# Mutating a minibinder against HypA

The target is the hydrogenase maturation factor HypA from Bacillota.

Target sequence: MHELPVILGILNTVQRTAEENYLCSVTKICLRIGELSDLVEECMQIYFDSASEGTVCEGAQLVIVRNPAKLRCTVCGHEFPHEHAFSCPVCGGSAEWIRGSGSGCVVESIEGEA

Starting minibinder: QNLEFDVQIFNFKGSRIRVIFRLSPDGDEATMEIIVKGGGLEELARRIMRNAEKLLEATIKRYKREQQ

Every structure and outcome here reflects a computed prediction of the interface, with nothing measured in a lab.

## 1. D6E/Q8D/R47E

Predicted binding with D6E/Q8D/R47E worsened sharply relative to the starting design, and no reliable pose emerged. Binder Q8 had hydrogen-bonded to the backbone of target M1, E3 and L4, and binder R47 had formed a salt bridge with target E53. The mutations put acids in both places and kept one at position 6, near target E3. Charge repulsion was a plausible cause, though no mutation could be singled out.

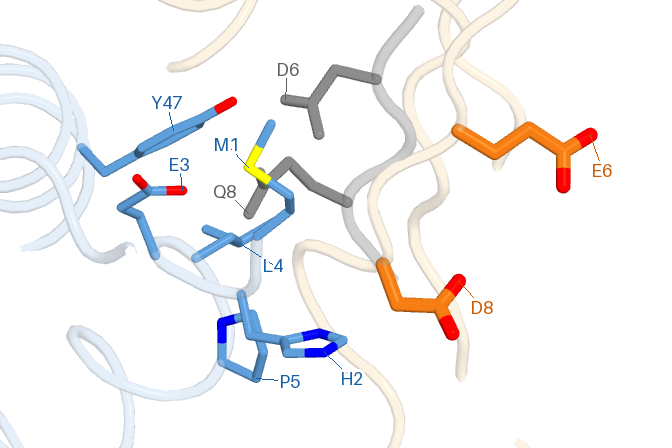
Q8D and D6E overlaid on the earlier pose near target M1, H2, E3 and L4, with old side chains gray, new ones orange and target residues blue. In every panel, a dashed line is a polar contact in that particular model; the text counts only contacts that most of the models share.

## 2. F10L/R50Y/A58P/E66L

In simulations, the F10L/R50Y/A58P/E66L variant was predicted to bind far less favorably than the working design, still the starting sequence. Its placement was uncertain. Binder F10 had rested against target L4, P5 and L8, and binder R50 had paired with target E53. Leucine offers less surface, tyrosine lacks the charge, and proline at 58 could have distorted the binder's helix.

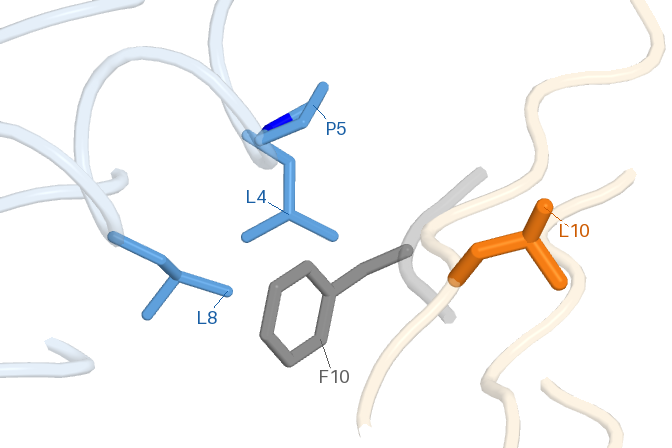
F10L overlaid on the earlier pose beside target L4, P5 and L8.

## 3. L55V/T59S/E66L

After L55V/T59S/E66L, predicted affinity was much lower, with no dependable pose. Binder L55 had lain against target I46 and Y47, whereas T59 only grazed target C43 and E66 had no stable partner. That made L55V the likeliest cause, since valine is shorter and less suited to a helix.

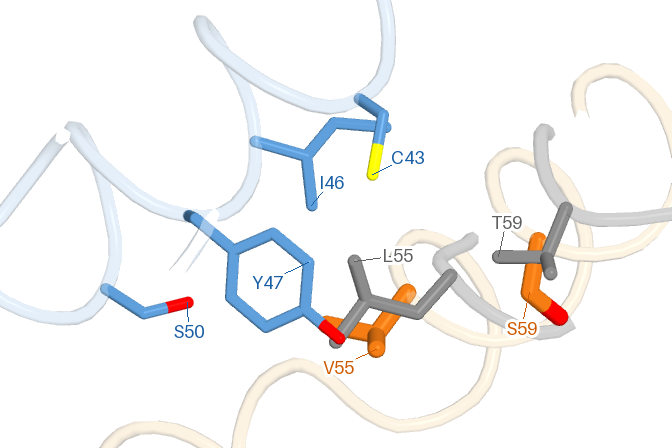
L55V and T59S with target C43, I46, Y47 and S50.

## 4. N51L

The model suggested that N51L left predicted affinity far lower, and it could not place the binder with confidence. Binder N51 had touched target I46 and hydrogen-bonded to target S50. Leucine is similar in size but cannot make that bond, so this position seemed to need the polarity or shape of asparagine.

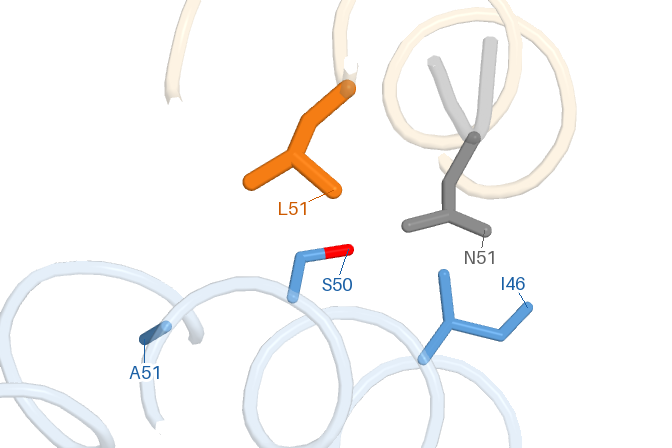
N51L with target I46, S50 and A51.

## 5. A58I

Predicted binding with A58I improved, and this variant became the working design. In the binder's helix, alanine had reached only target E42, while isoleucine also met target C43. The larger hydrophobic side chain probably filled spare room. The gain came despite the loss of binder K61's salt bridge to target E42 and binder F10's contact with target L4.

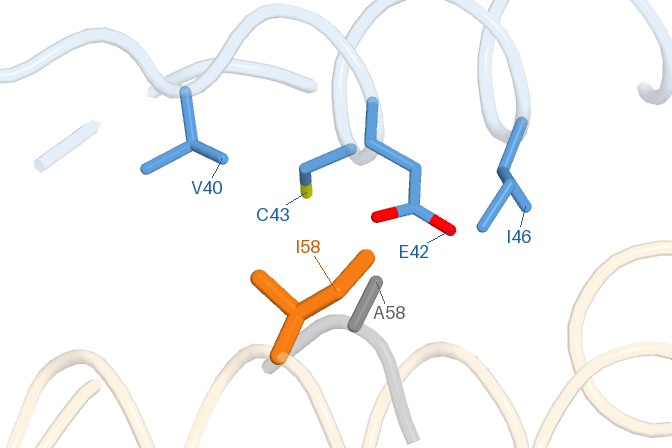
A58I with target V40, E42, C43 and I46.

## 6. F10Y/F21A/I48L/K54R

The F10Y/F21A/I48L/K54R variant was computed to bind much less favorably than the working design. Binder Y10 still met target P5 and L8, L48 met target L4 and Y47, and R54 met target I46, just as their predecessors had. F21A removed a marginal contact with target Y47. These small changes did not explain the drop, although replacing a ring with alanine might have weakened the binder's own core.

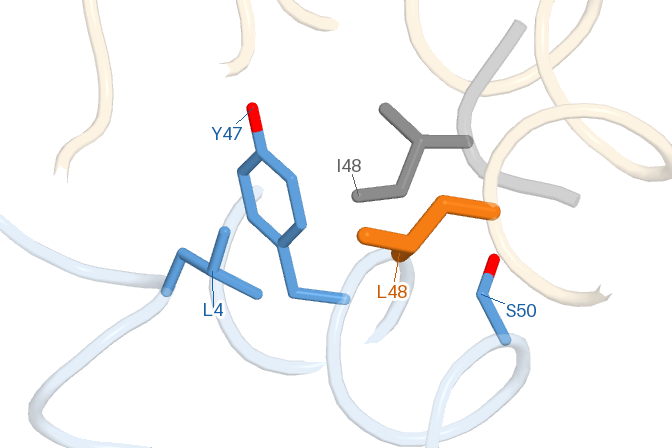
I48L with target L4, Y47 and S50.

## 7. F21M/E53D/E57R/T59A

After F21M/E53D/E57R/T59A, computed affinity was higher, and all four mutations were carried forward. Binder R57 formed a salt bridge with target E42, while the other three new residues had no lasting target contact. Binder D6 also lost its unfavorable closeness to target E3. Swapping an acid for a base near the target's E42 made chemical sense, but its contribution was not isolated.

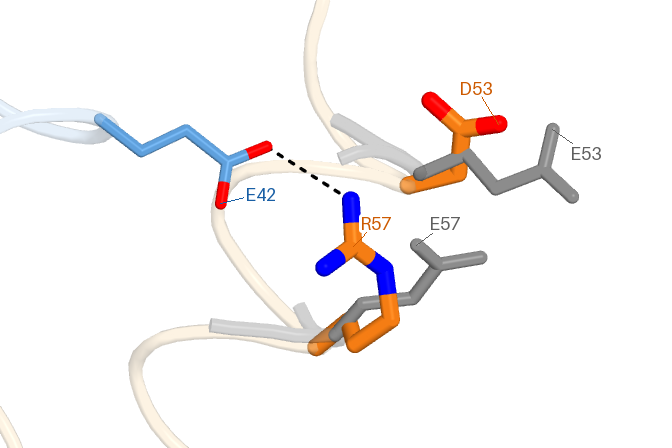
E57R and E53D with target E42.

## 8. L44V/I58T/R62N

It seemed from the prediction that L44V/I58T/R62N left affinity much lower. Binder V44 kept target L8 but no longer reached target S50 or A51, and binder T58 lost target V40 and C43. Binder N62 lacked arginine's salt bridge to target E3 and its hydrogen bond to the backbone of target D38. The pose shifted, and binder R47 lost its salt bridge with target E53. Smaller side chains had apparently loosened both ends of the helix.

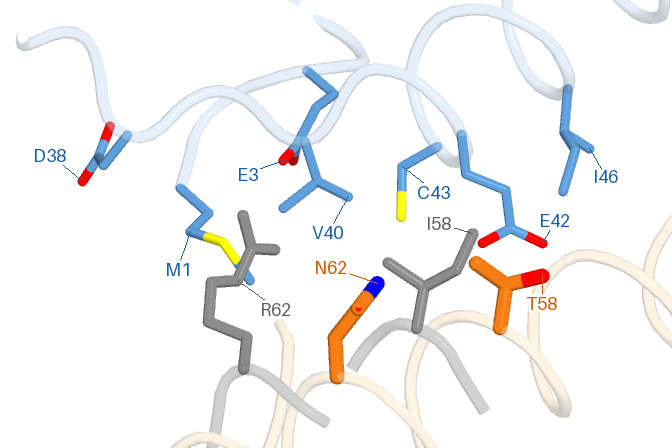
I58T and R62N near target E3, D38, V40, E42 and C43.

## 9. I9L

Predicted binding with I9L held about steady, and the mutation was not kept. On the binder's second strand, isoleucine had brushed target H2 and P5, and leucine brushed only P5. So peripheral a position probably had little reason to prefer either isomer.

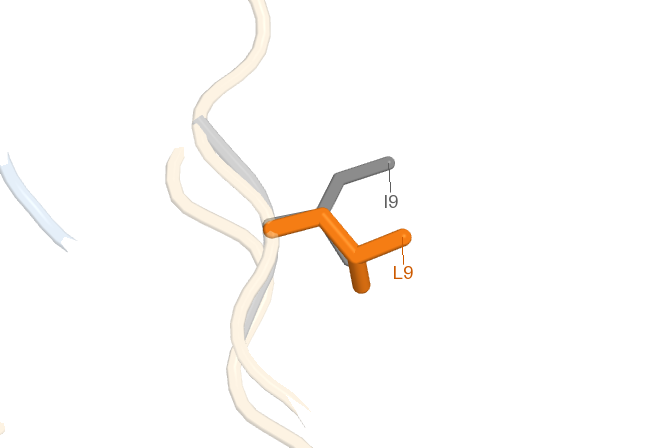
I9L, with no target residue close enough to be drawn.

## 10. L41F/K54R/K61R

In simulations, the L41F/K54R/K61R variant was predicted to bind more favorably than the working design, and it took that design's place. Binder R54 kept lysine's contact with target I46 and added a salt bridge to target E42, while F41 and R61 had no persistent target contact. Elsewhere, binder F12 settled against target L8 and N12, and binder Q8 traded a hydrogen bond to target E3 for one to target Y47. Arginine's reach may have helped, but K54R had also been part of variant 6, where it formed no salt bridge, so any benefit seemed to depend on context.

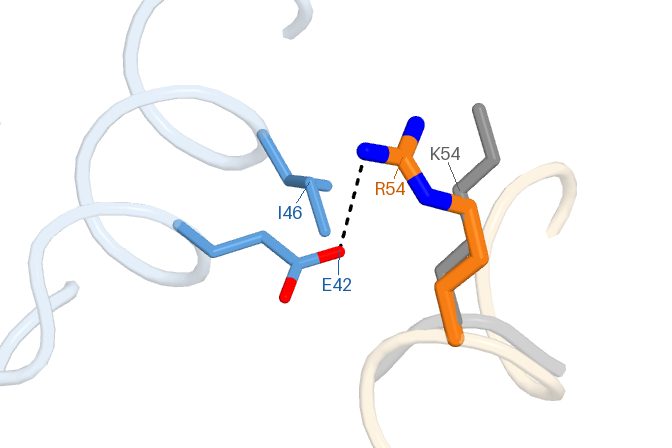
K54R with target E42 and I46.

## 11. M21F

After M21F, predicted affinity was about the same, so methionine stayed. The restored phenylalanine only skimmed target Y47, and contacts of binder Q8, F10 and F12 rearranged with no net benefit. This suggested that F21M had contributed little to the gain in variant 7.

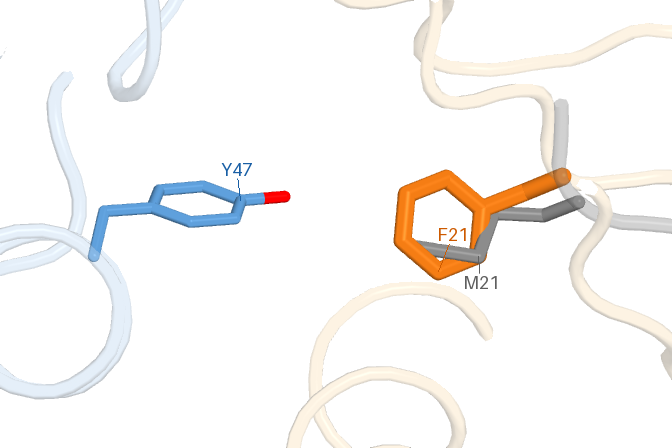
M21F with target Y47.

## 12. V7T

V7T appeared to leave computed affinity roughly where it was, and it was not adopted. Neither side chain at this binder loop position engaged the target consistently. A hydrogen bond from binder K13 to target N12 disappeared at no evident cost.

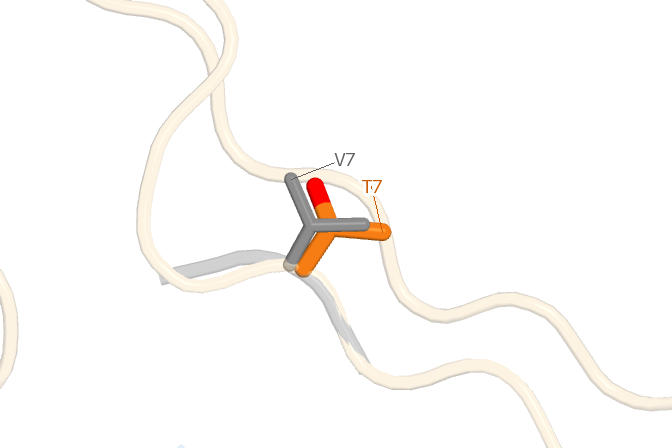
V7T, with no target residue near enough to be shown.

## 13. F12L/I48V/L55I/R62K

Predicted binding with F12L/I48V/L55I/R62K worsened greatly, leaving no trustworthy pose. Each swap was conservative, but each altered a contact residue. Binder F12 had covered target L8 and N12, I48 had met target L4 and Y47, and L55 had met target C43, I46 and Y47. Lysine at 62 kept the charge but lacked arginine's broad hydrogen-bonding group. Preserving chemical class was apparently not enough when size and shape changed together.

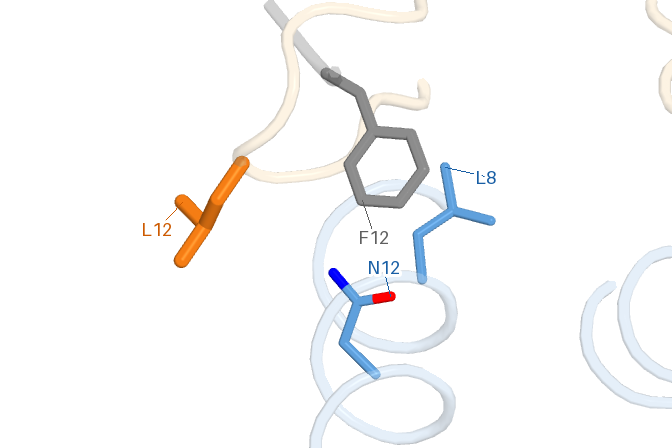
F12L overlaid on the earlier pose beside target L8 and N12.

## 14. L23V

The L23V variant was predicted to bind about as favorably as the working design, which was retained. Neither residue on the binder's third strand held a target contact. Contacts nearby reshuffled, with binder F5 gaining target M1 and binder F12 losing target L8, but the changes seemed to balance.

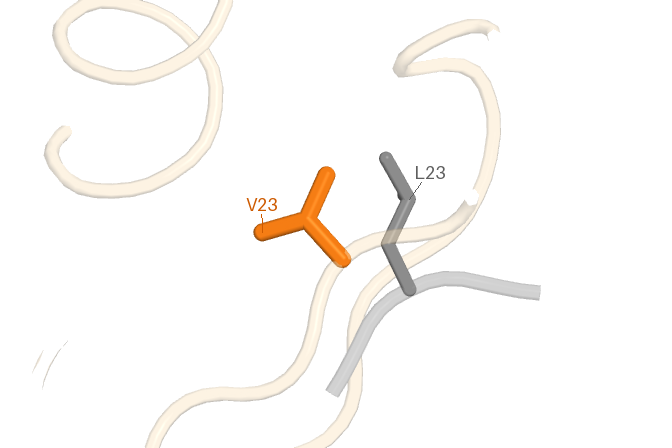
L23V, with no target residue within drawing range.

## 15. I9S/F12T/I17L

After I9S/F12T/I17L, modelled affinity was far lower. Binder T12 lost phenylalanine's contacts with target L8 and N12, and S9 had no stable partner. The pose moved, bringing binder L17 against target L4, while binder Q8 lost its hydrogen bonds to target Y47 and the backbone of target E3 and L4. Replacing two hydrophobic residues with small polar ones may have unseated the strand.

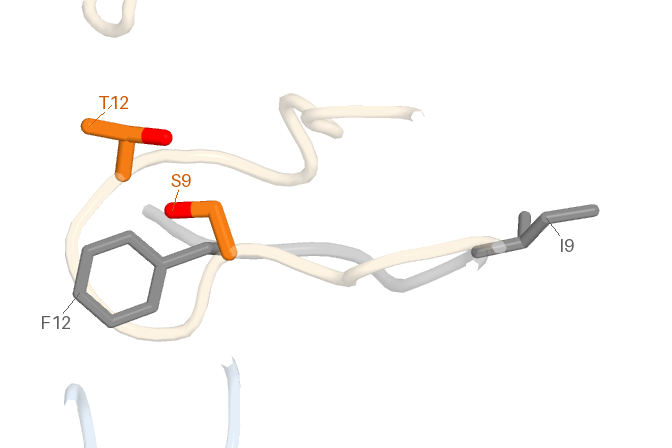
F12T and I9S, with the old binder overlaid on the new pose and no target residue close enough to be drawn.

## 16. F10E/L44E/L55T

The prediction indicated that F10E/L44E/L55T left affinity much lower, with no credible pose. Binder F10 had covered target L4, P5 and L8, L44 had touched target A51, and L55 had met target C43, I46 and Y47. Burying charged or polar groups against these largely nonpolar surfaces would probably cost hydration and return little.

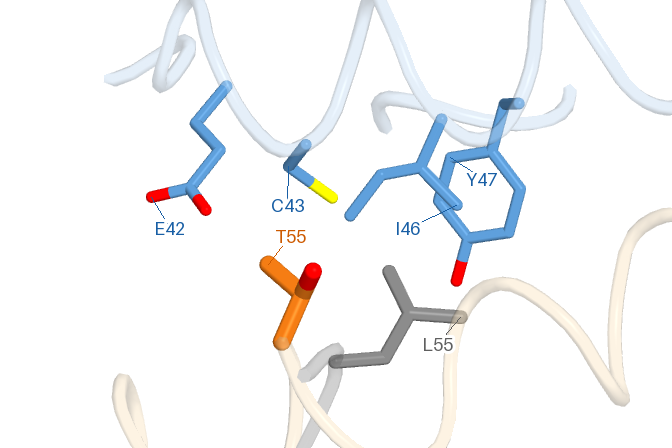
L55T overlaid on the earlier pose near target E42, C43, I46 and Y47.

## The final design

The best design was variant 10, carrying F21M/L41F/E53D/K54R/E57R/A58I/T59A/K61R. It was predicted to bind far better than the starting design, with a confidently modelled interface.

Final sequence: QNLEFDVQIFNFKGSRIRVIMRLSPDGDEATMEIIVKGGGFEELARRIMRNADRLLRIAIRRYKREQQ

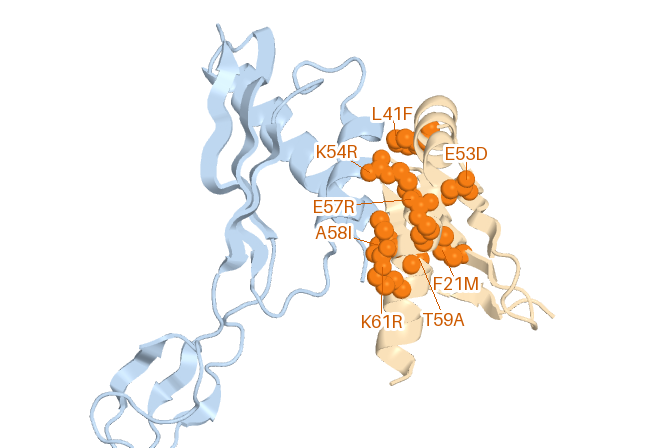
The final complex, with the target pale blue, the binder pale orange and side chains that differ from the start as orange spheres.

## What the predictions favor against HypA

The predictions favored substantial hydrophobic side chains over the target's helices. Binder F10 and F12 covered the patch around target L4, P5 and L8, while binder L44, I48, L55 and I58 followed the surface from target A51 through Y47 and I46 to C43 and V40. A58I was the only improvement traced to a single mutation.

Around this core, they favored arginines facing the target's acids: binder R47 and R50 at target E53, binder R54 at target E42, and binder R62 at target E3. The salt bridge from binder R57 did not persist in the final design. Neutral polar residues also had a place, with binder Q8 bonding to the target's N-terminal backbone and Y47. Binder N51 was strongly preferred over leucine, although its hydrogen bond to target S50 was absent from the final model.

The predictions argued against acids facing the target's acidic or nonpolar patches, proline within the helix, and shrinking the main contact residues, though these lessons came from combined mutations. Conservative single swaps at peripheral binder positions 7, 9, 21 and 23 made little predicted difference.